# Fitting a helical minibinder to an ESAT-6-like protein

The site on this ESAT-6-like protein from Bacilli posed a problem of mixed chemistry. Its helices presented a long strip of aliphatic and aromatic side chains, bordered by charged ones. A binder had to cover the oily surface without burying a charge that lacked a partner.

Target sequence: MSGQIRMSPAELRDRSKTYGRKGQDIEQILRELEQLQEQLRGEWEGEAFRKFDDQFQQLKPKVTDFSNLMHQIEQQLSKTATAVEENDAALSRNFGLN

Starting minibinder, 86 residues: MSKEKEEELEEIAEEAIEALEKKKKIKDPGDTLIFLLDLWNILVDAFAEKDKNNDPDDAADIIIDFLRYLLEFLRKGREKRKEKKK

All structures and binding effects described here were computed, and none was measured. A script chose the substitutions, and each candidate was built on and compared with the running best, initially the starting design.

## L33M and R81H

The binder's Leu33 lay against the target's Trp44 and Phe52, and its Arg81 also touched Trp44. Predicted binding was essentially unchanged, so the starting design stayed. Met33 kept only Phe52, while His81 still met Trp44, suggesting that this contact did not require arginine.

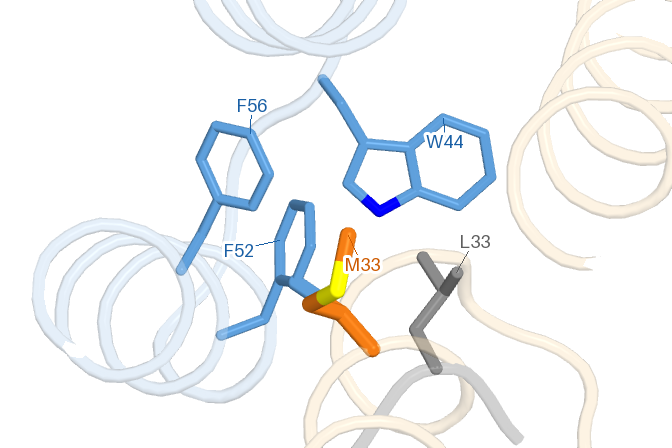
L33M beside the target's Trp44, Phe52 and Phe56, with the old side chain gray, the new one orange and target residues blue. Here and below, any dashes link polar atoms that lie close in one sampled model; only those that persist from model to model count as bonds in the text.

## I64V and R75F

In the binder's third helix, Ile64 contacted the target's Lys22 and Ile26, and Arg75 formed a salt bridge with its Glu32. The result was a large predicted loss, with no reliable docked structure. Valine offers less surface and phenylalanine cannot pair with a carboxylate, so either could have contributed.

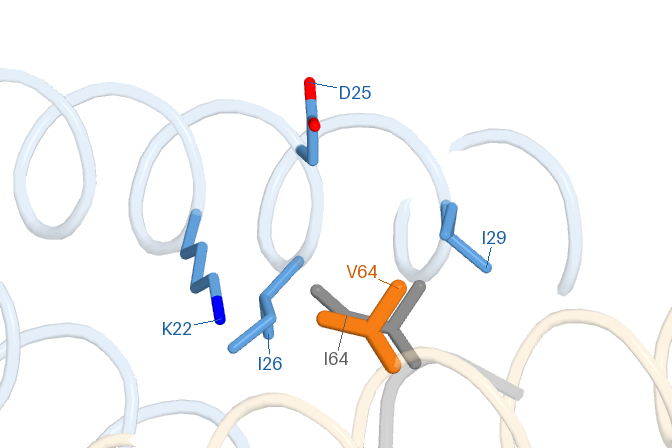
I64V with the target's Lys22, Asp25, Ile26 and Ile29.

## K23Y and D38M

Binder Lys23 had no stable contact, and Asp38 only grazed the target's Gln55. This candidate ranked about level and was not kept. Neither new side chain engaged the target, so the added hydrophobic surface probably went unused.

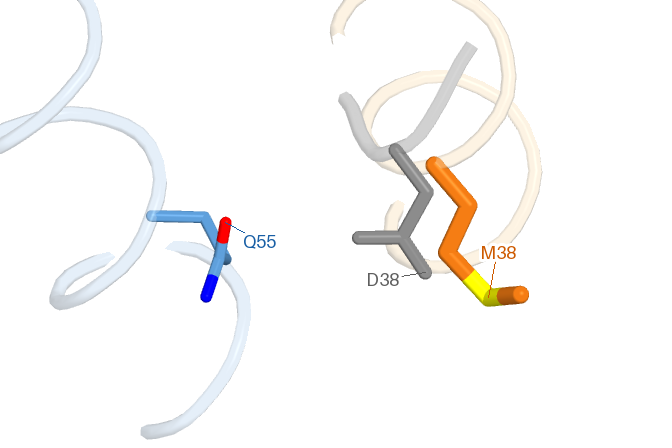
D38M near the target's Gln55.

## N41G, R75K and R81H

The binder's Asn41 hydrogen-bonded to the target's Lys62, while Arg75 paired with Glu32 and Arg81 touched Trp44. Predicted binding was reduced, and the placement became uncertain. Lysine preserves charge but lacks arginine's reach and hydrogen-bonding geometry, one possible cause that was not tested alone.

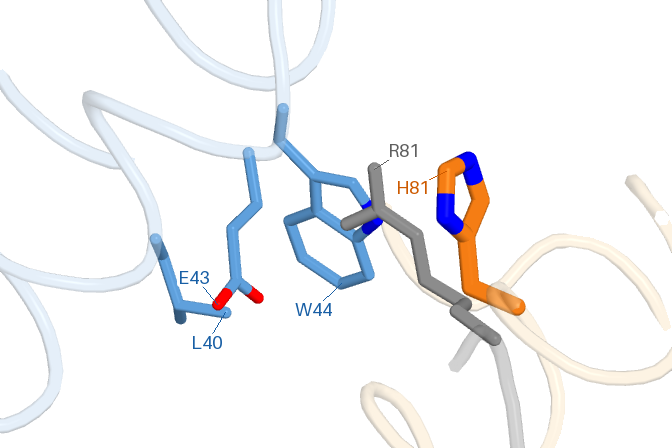
R81H beside the target's Leu40, Glu43 and Trp44.

## I34N, I64L and L67W

Binder Ile34 touched the target's Lys51, Ile64 met Lys22 and Ile26, and Leu67 sat among Ile29, Leu33 and Val63. The candidate was predicted to bind far more weakly. Without a dependable model, one can only infer that tryptophan might have crowded this aliphatic patch.

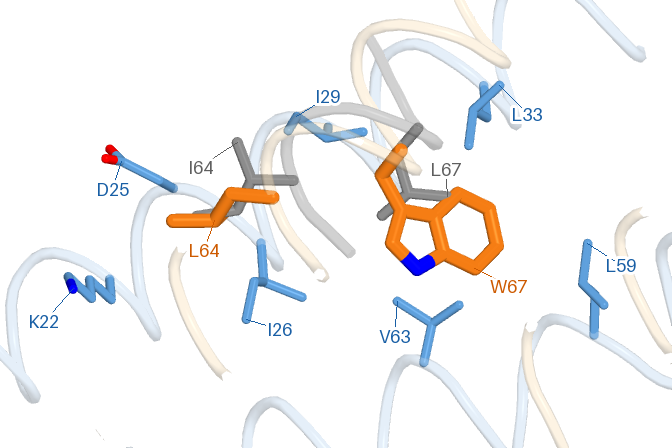
L67W and I64L with the target's Lys22, Asp25, Ile26, Ile29, Leu33, Leu59 and Val63.

## L33K, L67I and R81Q

The binder's Leu33 and Arg81 both contacted the target's Trp44, and Leu67 occupied the aliphatic patch. This combination ranked far worse and gave no convincing complex. Lysine brought charge to an aromatic surface, and β-branched isoleucine may have fitted less well than leucine.

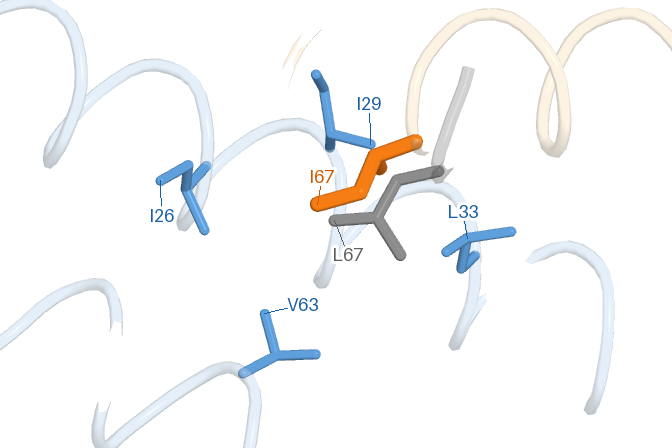
L67I with the target's Ile26, Ile29, Leu33 and Val63.

## P29K, I34L and L37Q

Along the binder's second helix, Pro29 touched the target's Trp44, Ile34 its Lys51, and Leu37 its Phe52 and Gln55. Predicted binding scarcely moved, and the candidate was set aside. Lys29 lost contact, Leu34 met the target's Ala48 and Gln37 met Lys51, so this stretch appeared adaptable.

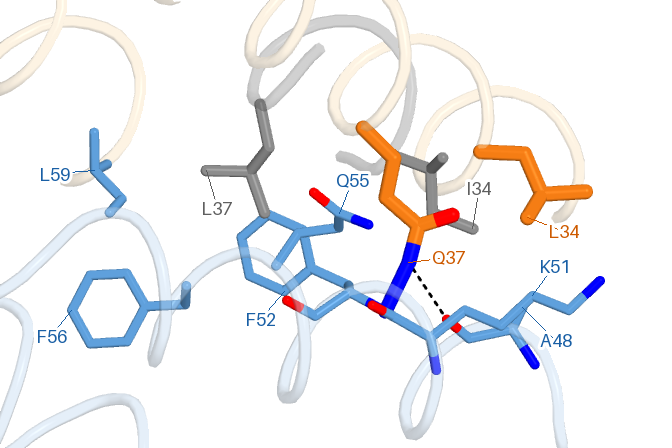
L37Q and I34L with the target's Ala48, Lys51, Phe52, Gln55, Phe56 and Leu59.

## D57F, D61N and L74K

Binder Asp57 and Asp61 formed salt bridges with the target's Lys22, while Leu74 nestled against Leu36, Leu40 and Phe52. A large predicted loss followed, leaving the binder's position unresolved. Removing both acids and placing lysine on a hydrophobic patch plausibly damaged both ends of the interface.

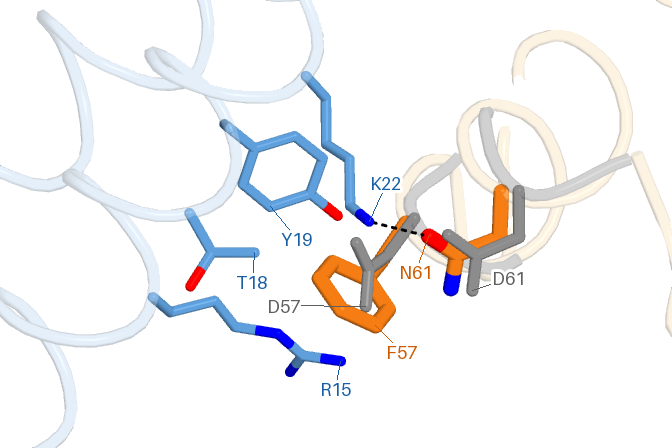
D57F and D61N with the target's Arg15, Thr18, Tyr19 and Lys22.

## D28F and R68N

The binder's loop residue Asp28 brushed the target's Ala48, and Arg68 lay across Ile29. The pair ranked worse, without a trustworthy docked model. Asparagine lacks the long hydrocarbon stem that arginine can lay over isoleucine, though the loop substitution may also have mattered.

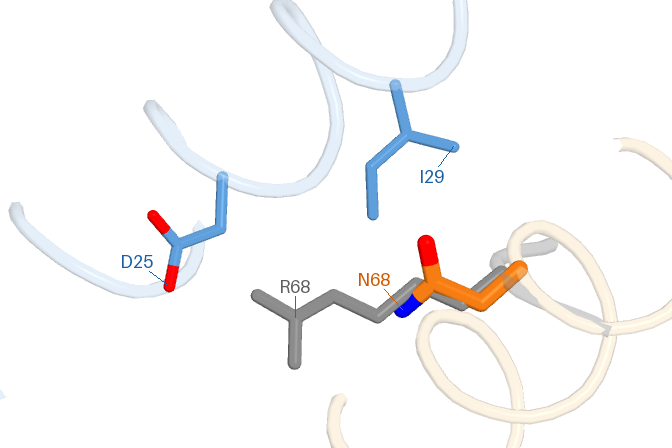
R68N near the target's Asp25 and Ile29.

## A60E, I63M and L67N

Binder Ala60 and Ile63 rested on the target's Phe66, Ala60 also touched Lys22, and Leu67 filled the neighboring patch. Predicted binding was greatly reduced, and no reliable arrangement emerged. Glutamate and asparagine probably suited this oily surface poorly. Every replacement of Leu67 had accompanied a large predicted loss, although always alongside other substitutions.

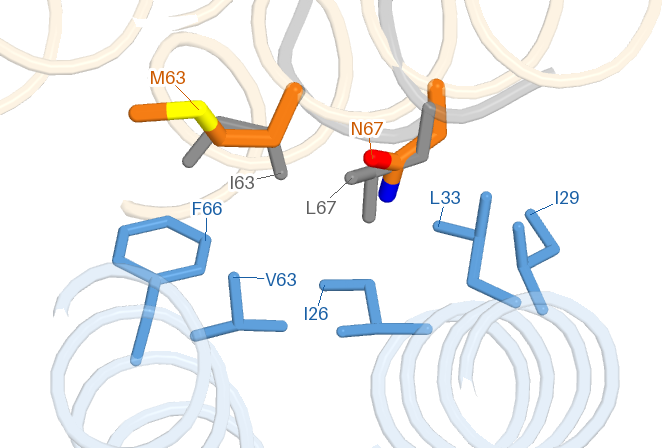
L67N and I63M, laid onto the earlier design's pose, with the target's Ile26, Ile29, Leu33, Val63 and Phe66.

## D38M and V44I

The binder's Asp38 and Val44 made glancing contact with the target's Gln55 and Lys62, respectively. There was no clear predicted change, so the starting design remained. Ile44 pressed against Lys62, but binder Trp40 lost the target's Val63, perhaps an even trade.

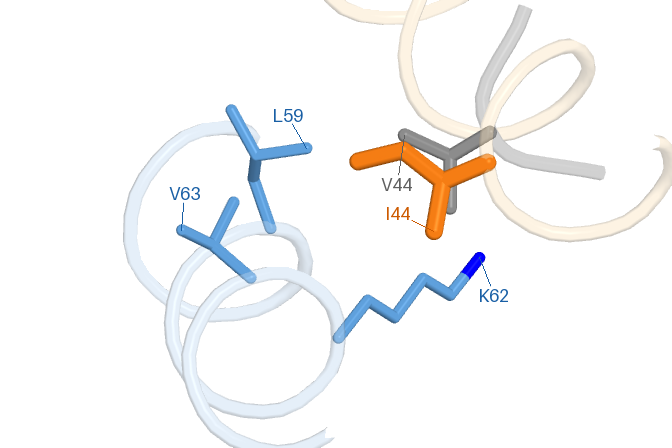
V44I with the target's Leu59, Lys62 and Val63.

## L9V, W40Q and D57E

Binder Leu9 lay outside the interface, Trp40 covered the target's Leu59 and Val63, and Asp57 contacted Tyr19 and paired with Lys22. This candidate was predicted to bind more tightly and became the running best.

Val9 made no steady contact, and Gln40 retained Leu59. Glu57 took over the salt bridge to the target's Arg15 from binder Asp55, touched Thr18 and Lys22, and made a backbone hydrogen bond with Tyr19. Glutamate's longer reach may have helped, but its share cannot be separated from the others.

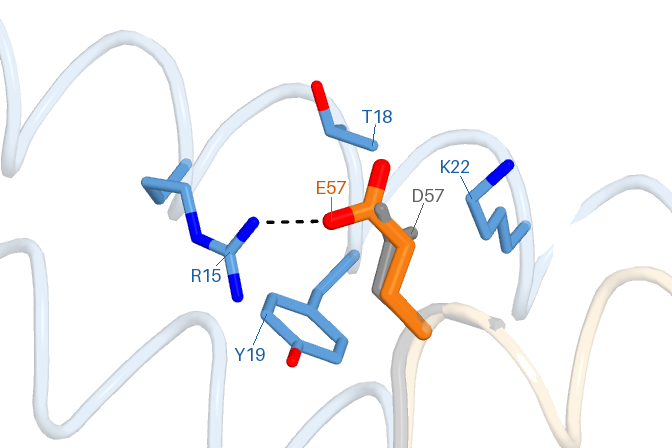
D57E with the target's Arg15, Thr18, Tyr19 and Lys22.

## L33M, L36A and L37Y

The binder's Leu33 met the target's Trp44 and Phe52, Leu36 had no steady partner, and Leu37 met Phe52 and Gln55. Predicted binding improved, and all three were carried forward.

Met33 spread across the target's Trp44, Ala48, Phe49 and Phe52, Ala36 touched Phe52, and Tyr37 lay along Lys51 and Gln55. Binder Gln40 gained a hydrogen bond to the Phe52 backbone, while Asn41 lost its bond to Lys62. Since L33M had earlier brought no predicted gain, any benefit probably depended on its neighbors, with the small alanine perhaps allowing a closer fit.

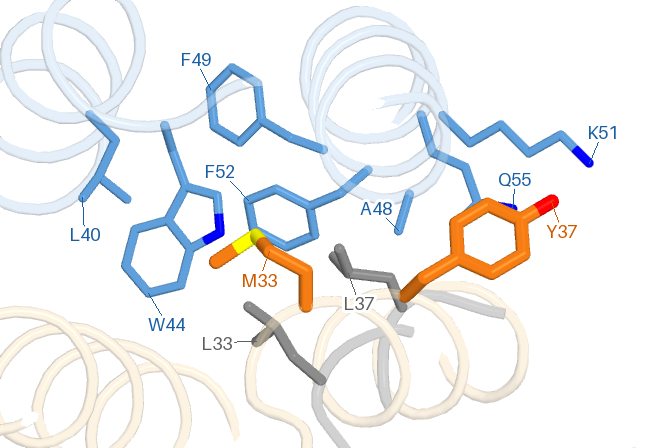
L33M and L37Y, with the old binder laid onto the new pose, beside the target's Leu40, Trp44, Ala48, Phe49, Lys51, Phe52 and Gln55.

## V44I, K50Y and R81H

Binder Val44 now skimmed the target's Gln55 and Leu59, Lys50 had no lasting contact, and Arg81 touched Trp44 and hydrogen-bonded to the Glu43 backbone. The candidate ranked about the same and was not adopted. Ile44 reached Gln55 and Tyr50 reached the target's Phe66 and Leu69, but His81 lacked the hydrogen bond, possibly offsetting the added packing.

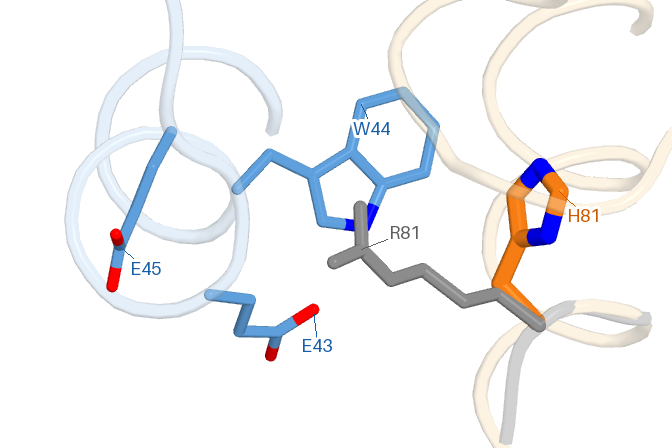
R81H with the target's Glu43, Trp44 and Glu45.

## G30E and G77A

The binder's Gly30 had no stable partner, and Gly77 lightly touched the target's Trp44. A predicted gain made this the running best. Glu30 lay against the target's Ala48 and hydrogen-bonded to its backbone, while Ala77 remained peripheral. That bond may have helped, as may replacing flexible glycines with residues that favor helices.

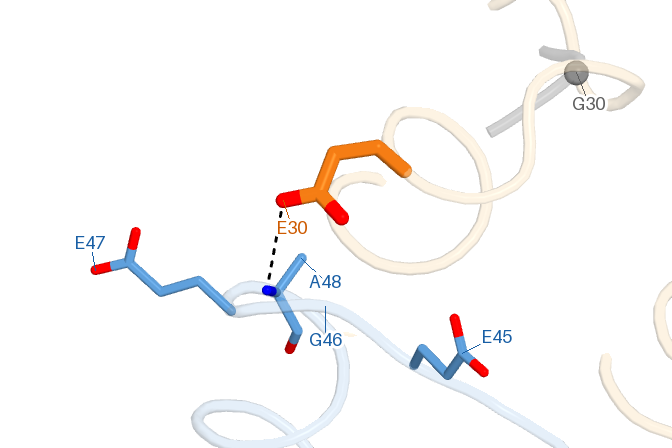
G30E, with the old binder laid onto the new pose, near the target's Glu45, Gly46, Glu47 and Ala48.

## E30M, V44S and E57K

Binder Glu30 bonded to the target's Ala48 backbone, Val44 touched Gln55, and Glu57 paired with Arg15. The candidate ranked far worse and was discarded. Met30 contacted the target's Trp44, Ala48 and Phe49 without the hydrogen bond, Ser44 only brushed Lys62, and Lys57 kept just Tyr19. Reversing the charge beside Arg15 and Lys22 was a likely contributor.

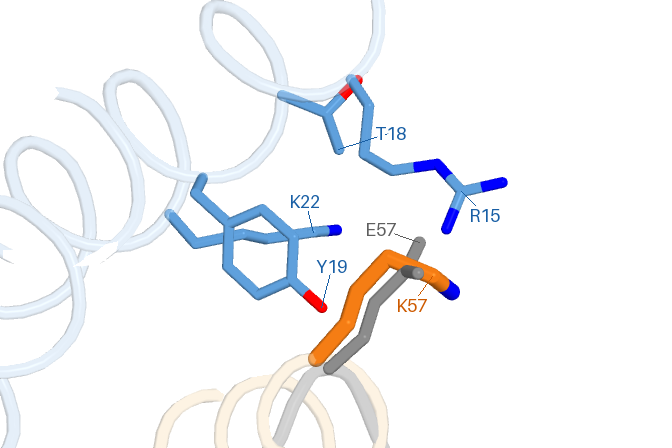
E57K with the target's Arg15, Thr18, Tyr19 and Lys22.

## N41G, F47L and A48D

Binder Asn41 by now hydrogen-bonded to the target's Gln55, Phe47 covered Leu59, Lys62, Val63 and Phe66, and Ala48 had no steady contact. The candidate ranked better and replaced the running best.

Asp48 formed a salt bridge with the target's Lys62, Leu47 kept the old contacts except Leu59, and Gly41 barely reached Gln55. The new charge pair is a plausible but unproven explanation. N41G had also appeared in a predicted loss, so its own effect remained unclear.

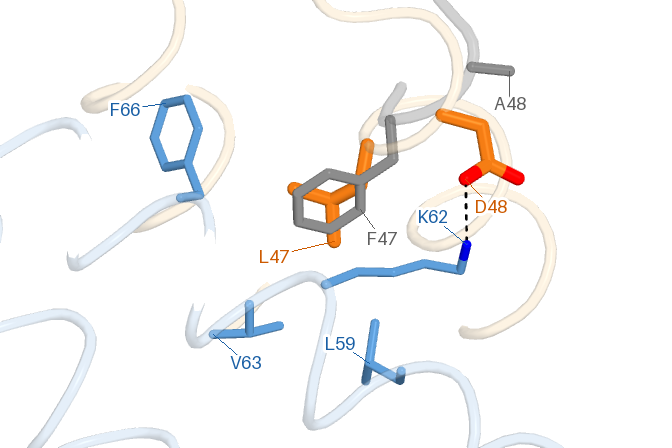
F47L and A48D with the target's Leu59, Lys62, Val63 and Phe66.

## I12L and V44I

The binder's Ile12 lay away from the target, and Val44 rested on the target's Leu59 and Lys62. Predicted binding was about the same, and neither substitution was kept. Leu12 stayed out of contact and Ile44 added Gln55, suggesting again that extra bulk here offered little.

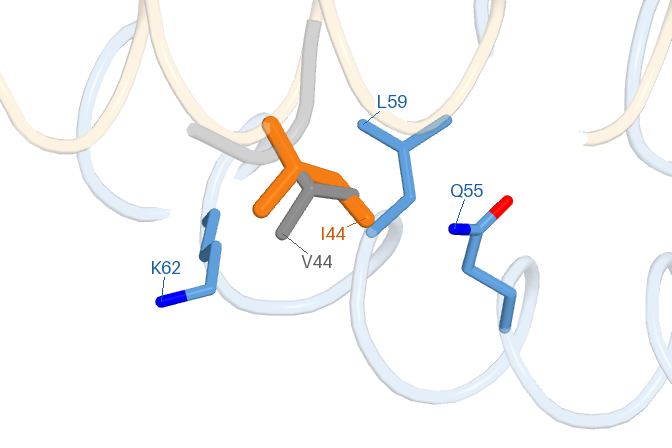
V44I with the target's Gln55, Leu59 and Lys62.

## The resulting design

The overall best carried L9V, G30E, L33M, L36A, L37Y, W40Q, N41G, F47L, A48D, D57E and G77A. It was predicted to bind far more tightly than the start, with a confidently modelled interface.

Final sequence: MSKEKEEEVEEIAEEAIEALEKKKKIKDPEDTMIFAYDLQGILVDALDEKDKNNDPEDAADIIIDFLRYLLEFLRKAREKRKEKKK

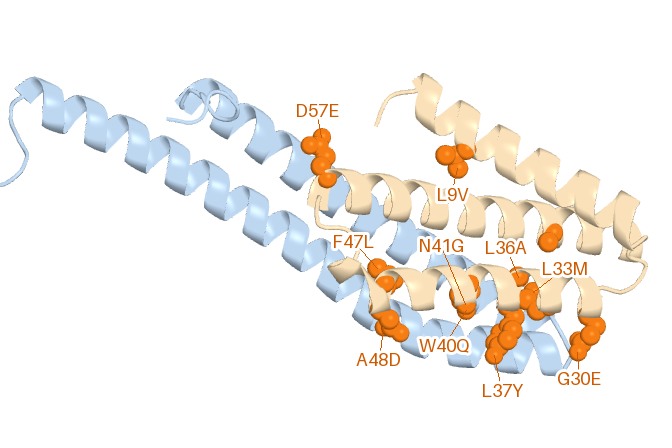
The final complex, with the target pale blue, the binder pale orange and side chains that differ from the start as orange spheres.

## What this target wants from a binder

Because substitutions came in groups, these preferences are inferences. The predictions favored keeping the hydrophobic face of the binder's third helix: Ala60, Ile63, Ile64, Leu67, Leu70, Leu71 and Leu74. It covered the target's Phe66, Ile26, Ile29, Val63, Leu33, Leu36 and Phe52.

On the binder's second helix, they favored flexible Met33 and small Ala36 at the target's aromatic cluster of Trp44, Phe49 and Phe52, with Tyr37 along Lys51 and Gln55, and Leu47 on Val63 and Phe66. Binder Glu30 and Gln40 supplied hydrogen bonds to the target's backbone.

Around this core, the predictions favored complementary charges. Binder Glu57, Asp61 and Asp48 paired with the target's Arg15, Lys22 and Lys62, and binder Arg75 and Arg78 with its Glu32 and Glu43. They argued against a positive charge at binder position 57, replacing Arg75, reshaping Ile64 or Leu67, and putting charged side chains on the hydrophobic strip. Added hydrophobic bulk at binder positions 23, 38, 44 and 50 brought no predicted gain.